# Editing a minibinder against a Limnohabitans antitoxin domain protein

The starting design is a 71-residue minibinder that rests its third helix against a largely helical surface of an antitoxin Xre/MbcA/ParS-like toxin-binding domain-containing protein from Limnohabitans. All structures and binding effects described here are computed, and none has been tested experimentally.

Target sequence: MPRQSIESANRKTLPIARRKSPPKVDYKGIFRASAAERVQLIRQRVAPDVVDMTIIDMGITKSSLYITLDFPPSTMKRKTSKDELLPTALSERMIGLQKLIGQVQTMVEESGNPKGFNAAHWIAQWLEQPLGALGGQKPAHFMDTIQGQELVSDVLARMQSGAYA

Starting binder sequence: DRPRVFRMLDKFSIEEQKRRLRDFAEEYRGAKLSEDEREALLFWAQLRHGAEPDPEVKELYQDVIDVLKNQ

Predicted structure:
């Protein structure tokens, strides 16, 4: 039986003590997943505490992430207070950001020395760097749409290969 | 190909990496780089800097980053 399944079941029976570990986001797993697997993750939708964990991992503010992904603050406040899953559209954009973090983590692992590397923090900084490849715009400005996220992912991949021109 | 040679730097000993990074900083300071070449080198320097555990090598990557940004 998977460990997450056990912790979910125990959550229904918690009397006093906390039985659930804080969420851990498997960024590499999200990046390496098949398209079909990512569709299933999106359809399952993202919990607000997973969003909060990604914010912590990136070392940014809630406001910064909400602006980057075009998350309405009132919706996020309501979902968080009620412990409700994000709508599919917001979940999809959140998973796209997590996939991008996994993409960079994979790049570092394949290119040598990953020990101590914080891919989420690195992505947070890189998203704010204007690029000639994006006409002088920041990658963060493209993260509010799925097509924009694919453009950003393509830019990363091309920079890794050295084929960017 | 400067970006390809730069990407292979982690295959050398720490002392050789330091020596090559100092040499790259001097070379880039005097080089006329295309925008594509500059952005490719900057990407790899920033990625390596973020992943570098040795503080002296990390600082040398920062020196290369600084030179490339001042092009």
């Amino acid at each position: 039986m998977p460990r997450q399944s056990i912790e979910s079941a125990n959550r229904k029976t918690l009397p006093i003590a906390r039985r659930k570990s804080p969420p851990k986001v498997d960024y590499k797993g999200i990046f390496r997943a098949s398209a079909a697997e990512r569709v299933q993750l999106i359809r399952q939708r993202v919990a607000p505490d997973v969003v909060d964990m990604t914010i912590i991992d990136m070392g940014i503010t809630k406001s910064s992430l909400y602006i980057t992904l075009d998350f309405p603050p009132s919706t996020m406040k309501r979902k968080t207070s009620k412990d409700e899953l994000l709508p599919t559209a917001l979940s999809e954009r959140m998973i796209g950001l997590q996939k991008l973090i996994g993409q960079v983590q994979t790049m570092v692992e394949e290119s040598g020395n990953p020990k101590g590397f914080n891919a989420a923090h690195w992505i947070a900084q890189w998203l704010e760097q204007p690029l000639g490849a994006l006409g002088g715009q920041k990658p963060a400005h493209f993260m509010d749409t799925i097509q924009g996220q694919e453009l950003v992912s393509d830019v990363l991949a091309r920079m890794q290969s050295g084929a960017y021109a | 190909d400067r970006p390809r040679v730069f990407r292979m730097l982690d295959k050398f000993s720490i002392e050789e990496q330091k020596r090559r990074l100092r040499d790259f900083a001097e070379e880039y300071r005097g080089a006329k780089l295309s925008e594509d070449e500059r952005e490719a080198l900057l990407f790899w320097a920033q990625l390596r800097h973020g992943a570098e555990p040795d503080p002296e090598v990390k600082e040398l990557y920062q020196d290369v980053i600084d030179v490339l940004k001042n092009q």

Residues numbered above 100 belong to the target, and all others named here belong to the binder. F43 lies against W122, L156 and M159, L47 against V108 and W122, and A51 against F117. W44 touches S111 and Q160 and hydrogen-bonds to the M159 backbone. Further hydrogen bonds join E39 to the G132 backbone, Q46 to W122 and Q129, and R48 to S111.

## Trial 1: R7→I

R7, in a binder loop, only grazes the target's Q160 and S161. With R7→I in place, the binder is predicted to match the starting design. I7 finds no stable partner, although P3 now touches Y164. The arginine appears dispensable here, but the starting design remains the current lead.

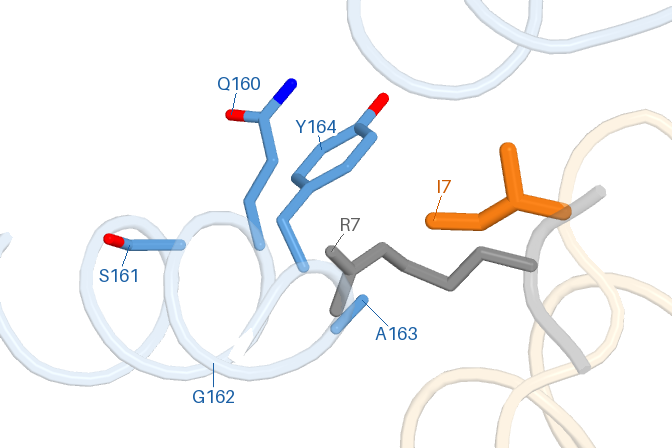
R7→I near target residues Q160 to Y164, with the old side chain gray, the new one orange and the target's residues blue. Dashes in these pictures mark polar contacts in a single prediction; only those that persist from model to model count as bonds in the text.

## Trial 2: L42→Y

L42, on helix 3, lightly brushes Q129. The computed effect of L42→Y is a large drop in binding. The variant cannot be placed on the target with confidence. A bulky aromatic ring may not fit beside the binding face, though so slight an original contact offers little evidence.

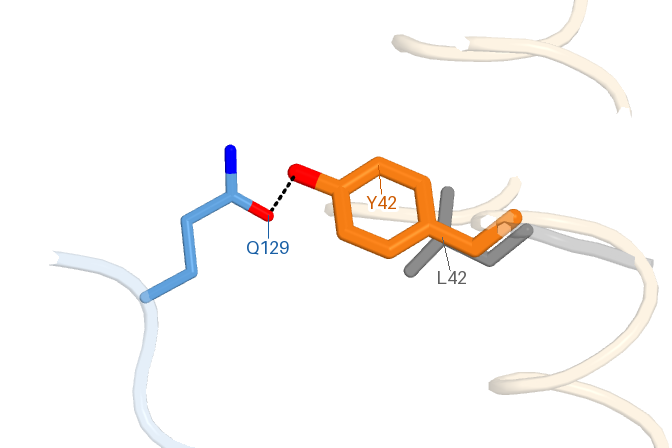
L42→Y near target Q129.

## Trial 3: A51→H

A51 sets its methyl group against the ring of F117. The binder bearing A51→H is predicted to fall far short of the current lead. No reliable binding geometry emerges, plausibly because histidine is too large and polar for this spot.

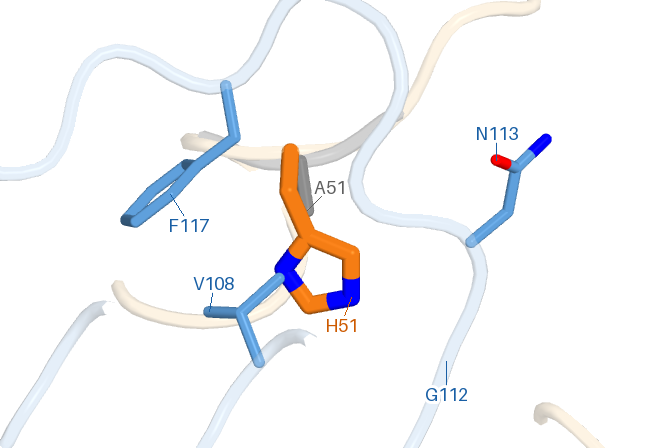
A51→H with target V108, G112, N113 and F117.

## Trial 4: R7→Q

This edit puts a neutral polar side chain in place of R7, which skims Q160 and S161. With R7→Q in place, predicted binding is about level with the current lead. Q7 makes no lasting contact, again suggesting that the positive charge contributes little. The edit is not kept.

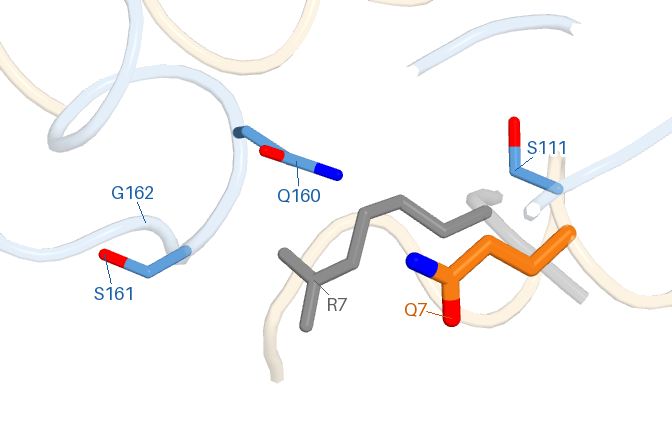
R7→Q near target S111, Q160, S161 and G162.

## Trial 5: D36→N + A40→I

Both positions lie on helix 3, where D36 just reaches Y164 and A40 has no consistent partner. Together, the edits boost predicted binding. N36 settles against Y164, and I40 against G162 and Y164. The larger hydrophobic side chain probably fills unused space, while the neutral amide may suit an aromatic neighbor better than a carboxylate does. Neither edit is tested alone, so they share the credit, and both enter the current lead.

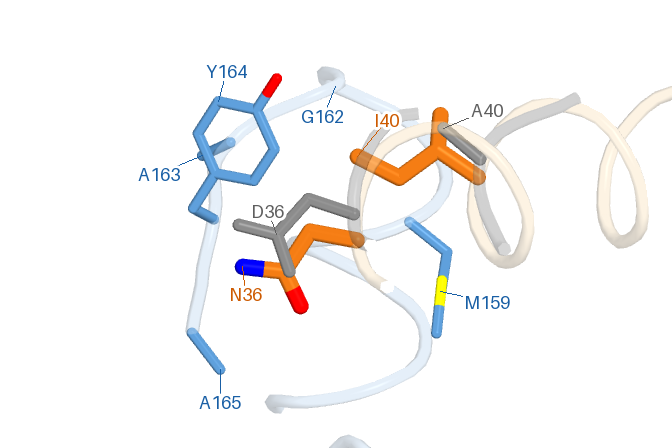
D36→N + A40→I with target M159 and G162 to A165.

## Trial 6: F43→M + L47→Q

F43 and L47 cover the hydrophobic patch formed by V108, W122, L156 and M159. The binder bearing F43→M + L47→Q is expected to underperform the current lead by a wide margin. Its placement on the target is uncertain. Losing the aromatic ring, bringing a polar amide into the patch, or both could be responsible.

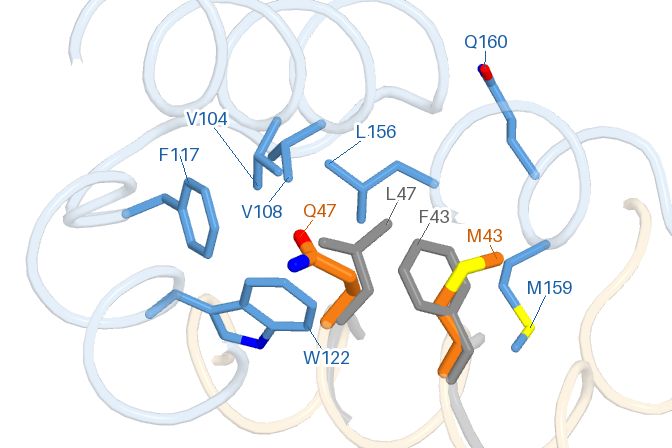
F43→M + L47→Q among target residues including V108, W122, L156 and M159.

## Trial 7: F43→W + L47→F

The same two residues, which both touch W122, are exchanged for larger aromatics. With F43→W + L47→F in place, the binder is predicted to do far worse than the current lead. Again there is no dependable model of the complex. Both replacements are hydrophobic, so the patch seems to demand a particular size and shape as well.

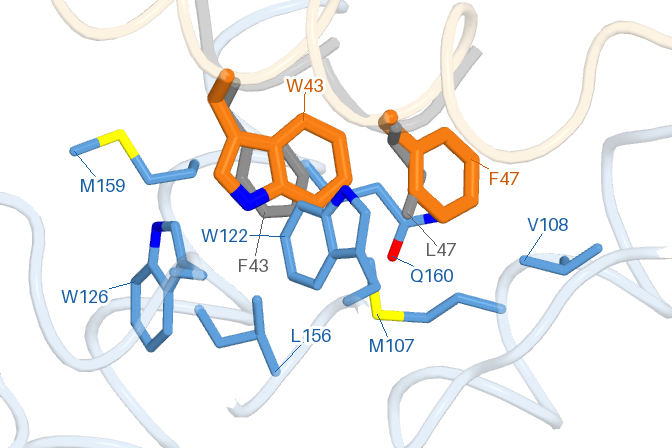
F43→W + L47→F among target residues including M107, V108, W122 and W126.

## Trial 8: F24→A

F24 sits on helix 2 and has no regular contact with the target. Replacing it with alanine raises predicted binding. A24 also stays clear of the target, so the contacts do not explain the gain. Removing the ring may change how the binder's own helices fit together. The edit is carried forward.

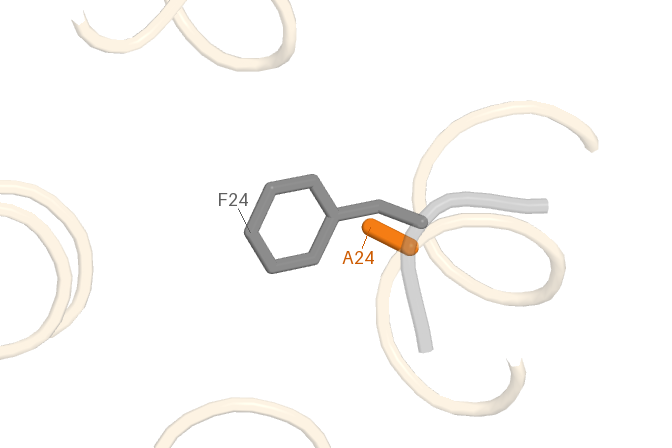
F24→A, with no target residue close enough to be drawn.

## Trial 9: R48→P

R48, on helix 3, donates a hydrogen bond to the S111 backbone. The binder bearing R48→P falls far below the current lead in predicted binding. It has no trustworthy bound position. Proline cannot supply that bond and probably also distorts the helix carrying most of the interface.

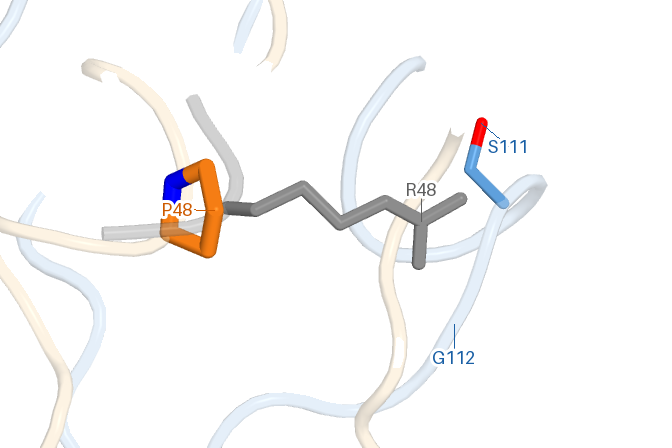
R48→P beside target S111 and G112.

## Trial 10: R48→N + G50→K

R48 bonds to the S111 backbone, while G50 makes glancing contact with F117 and W122. With R48→N + G50→K in place, the binder is predicted to trail the current lead by a large margin. It shifts on the target, N48 bonds to the Q160 backbone instead, and K50 finds no steady partner.

I40 and W44 gain packing against M159, but I40 leaves G162, and the hydrogen bonds from E39 to A133 and from Q46 to W122 are lost. Either the shorter reach of asparagine or the bulk of lysine could drive the shift.

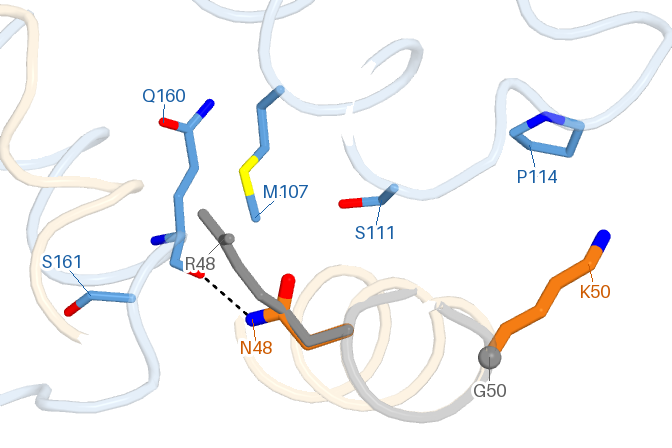
R48→N + G50→K with target M107, S111, P114, Q160 and S161.

## Trial 11: R7→I

The edit from trial 1 returns in a binder that now carries N36, I40 and A24, and in which R7 has no persistent target contact. This time, R7→I greatly boosts predicted binding.

I7 rests against S111, and the neighboring M8 both touches S111 and forms a backbone-to-backbone hydrogen bond with it. P3 meets A163, while R48 gives up its bond to the S111 backbone. Isoleucine seems to help seat the loop as an additional binding element. Since the same edit was neutral earlier, its benefit likely depends on one or more of the intervening edits. This variant becomes the current lead.

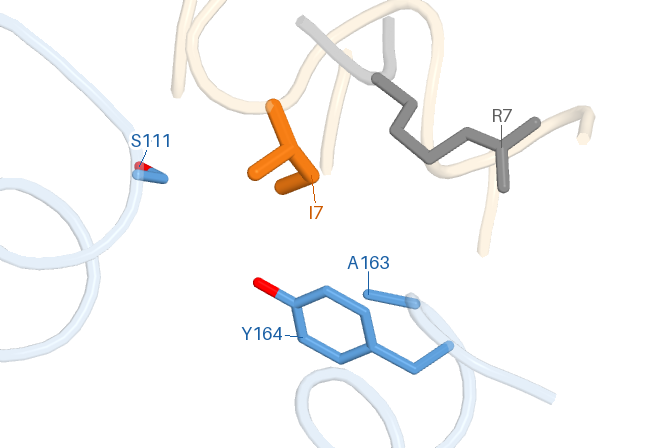
R7→I with target S111, A163 and Y164.

## Trial 12: Y28→F

Y28, on helix 2, does not engage the target, and the edit removes only its hydroxyl group. The binder bearing Y28→F is predicted to be much weaker than the current lead. F28 makes no target contact either, yet I7 and M8 lose their hold on S111, and R48 regains its bond to that residue's backbone. The hydroxyl may support the binder shape that positions the loop.

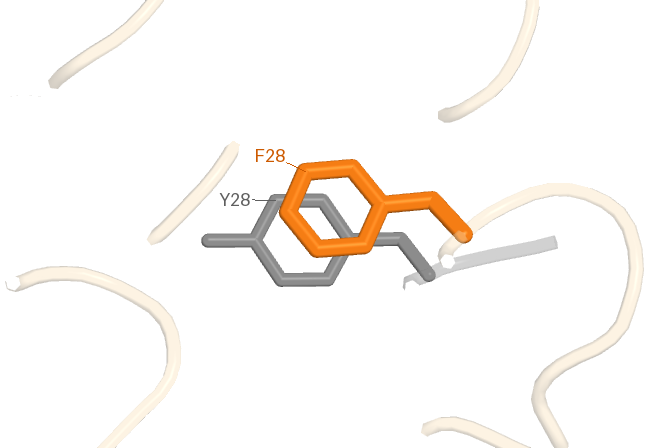
Y28→F, with no target residue close enough to be drawn.

## Trial 13: A51→S

This edit adds a hydroxyl to A51, which lies against F117. With A51→S in place, modeled binding falls far below the current lead. S51 still touches F117, but I7 and M8 detach from S111 as R48 returns to its backbone. Together with trial 3, this suggests a preference for a small nonpolar side chain, although the link to the loop is unclear.

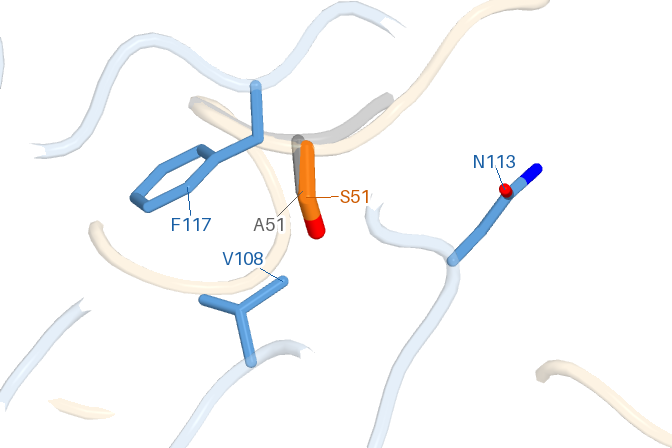
A51→S with target V108, N113 and F117.

## Trial 14: F43→Y

In the current lead, F43 is surrounded by M107, W122, W126, L156 and M159. F43→Y sharply reduces predicted binding. The complex can no longer be modeled with confidence. Unlike trials 6 and 7, this trial isolates position 43, and it suggests that the pocket lacks either room or a hydrogen-bond partner for an added hydroxyl.

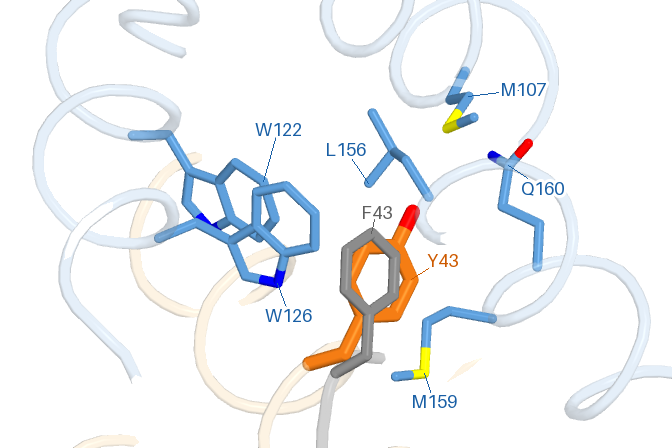
F43→Y among target M107, W122, W126, L156, M159 and Q160.

## Trial 15: E35→H

E35, on helix 3, makes only marginal contact with G132. The binder bearing E35→H is predicted to underperform the current lead severely. H35 has no stable partner, and farther along the helix L47 loses touch with M107. These small changes do not readily account for so large a drop.

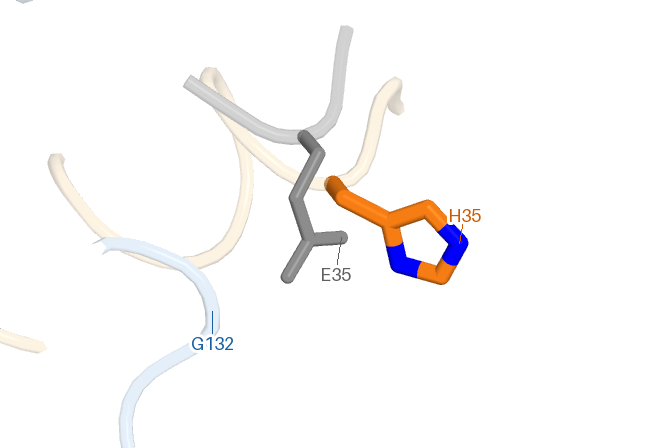
E35→H near target G132.

## Trial 16: F6→R

F6, on helix 1 just before the loop, brushes S111. With F6→R in place, the binder is expected to bind far less well than the current lead. R6 does not engage the target, P3 leaves A163, I7 leaves S111, and R48 replaces M8 in bonding to the S111 backbone. The phenylalanine may hold this segment in position, a role poorly suited to a flexible, charged side chain.

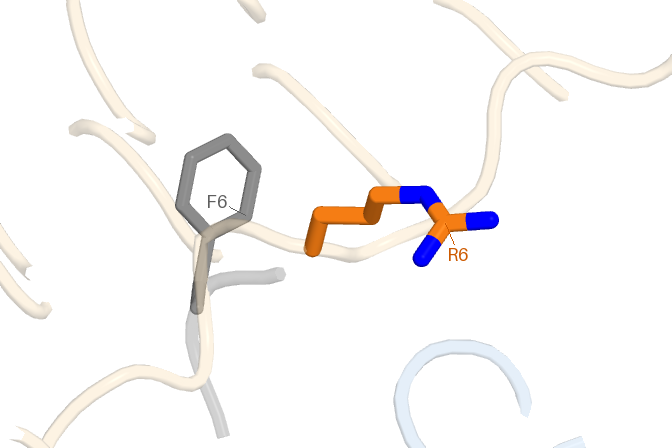
F6→R, with no target residue close enough to be drawn.

## Trial 17: I7→E

I7 lies against S111, and the edit makes this position acidic. The predicted effect of I7→E is a steep loss of binding. E7 only grazes Q160, M8 releases S111, and P3 leaves A163. A contact from N36 to Y164 and the restored R48 bond to the S111 backbone evidently do not compensate. As with arginine in this background, a charged side chain seems unable to seat the loop.

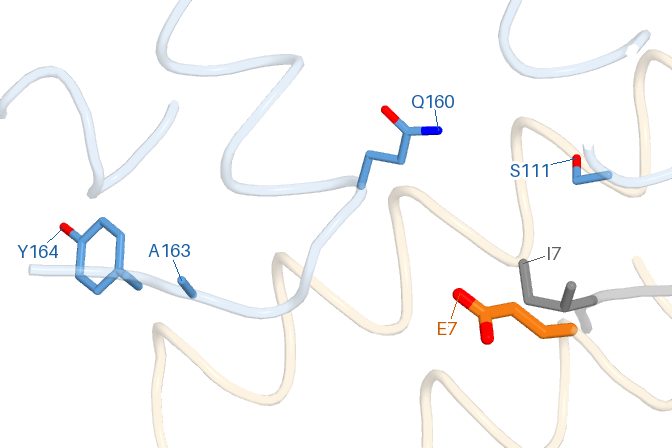
I7→E with target S111, Q160, A163 and Y164.

## Trial 18: D10→Q

D10, in a binder loop, lies against G112 and N113 and hydrogen-bonds to the N113 backbone. The binder bearing D10→Q ranks far below the current lead in predicted binding. Q10 keeps that bond and the G112 contact, but I7 and M8 come away from S111, whose backbone again bonds to R48. Either the added length or the lost charge could be responsible.

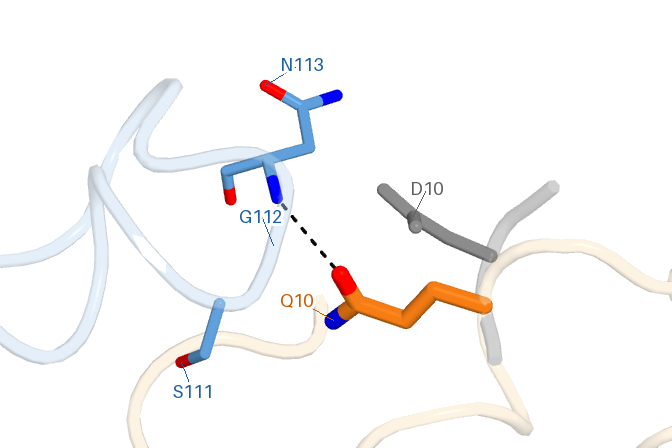
D10→Q beside target S111, G112 and N113.

## Trial 19: D10→E

This edit lengthens D10, the partner of G112 and N113, while preserving its charge. With D10→E in place, the binder is predicted to lag far behind the current lead. E10 only skims S111 and G112, the bond to N113 is gone, and I7 and M8 again lose S111. Charge alone is therefore insufficient, and the short reach of aspartate probably matters.

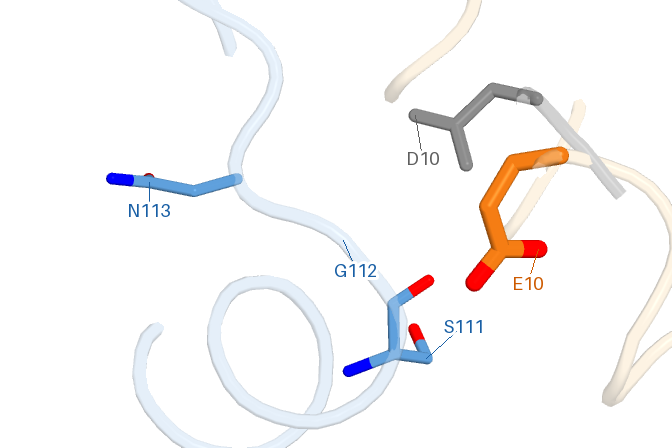
D10→E beside target S111, G112 and N113.

## The final design

The best design overall comes from trial 11 and carries R7→I + F24→A + D36→N + A40→I. It is predicted to bind far better than the starting design, and its interface is modeled with confidence.

Final binder sequence: DRPRVFIMLDKFSIEEQKRRLRDAAEEYRGAKLSENEREILLFWAQLRHGAEPDPEVKELYQDVIDVLKNQ

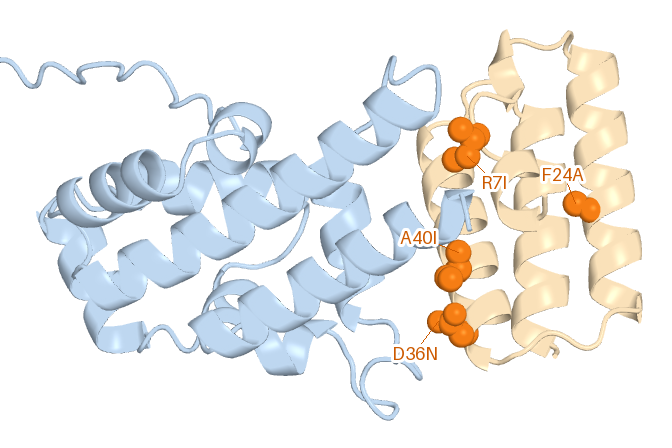
The final complex, with the target pale blue, the binder pale orange and the side chains that differ from the start as orange spheres.

## What this target wants from a binder

The predictions favor a helix with closely fitted hydrophobic side chains. Phenylalanine at 43 occupies the pocket of M107, W122, W126, L156 and M159, flanked by W44 and L47, while a small nonpolar residue at 51 meets F117. Isoleucine at 40 covers M159 and G162, and is favored together with asparagine at 36. Around this core, E39, Q46 and R48 supply hydrogen bonds, many involving the target's backbone.

The predictions also favor a loop seated along the target's S111 to N113, with isoleucine at 7, the M8 backbone bonded to S111, and a short aspartate at 10. This arrangement appears fragile and seems to rely on F6 and Y28. Alanine at 24 and glutamate at 35 are preferred for reasons the contacts leave open.

The changes to avoid, on these predictions, are added bulk or polarity around 43, 47 and 51, tyrosine at 42, proline in the binding helix, the pairing of N48 with K50, a charged residue at 7, and a longer side chain at 10.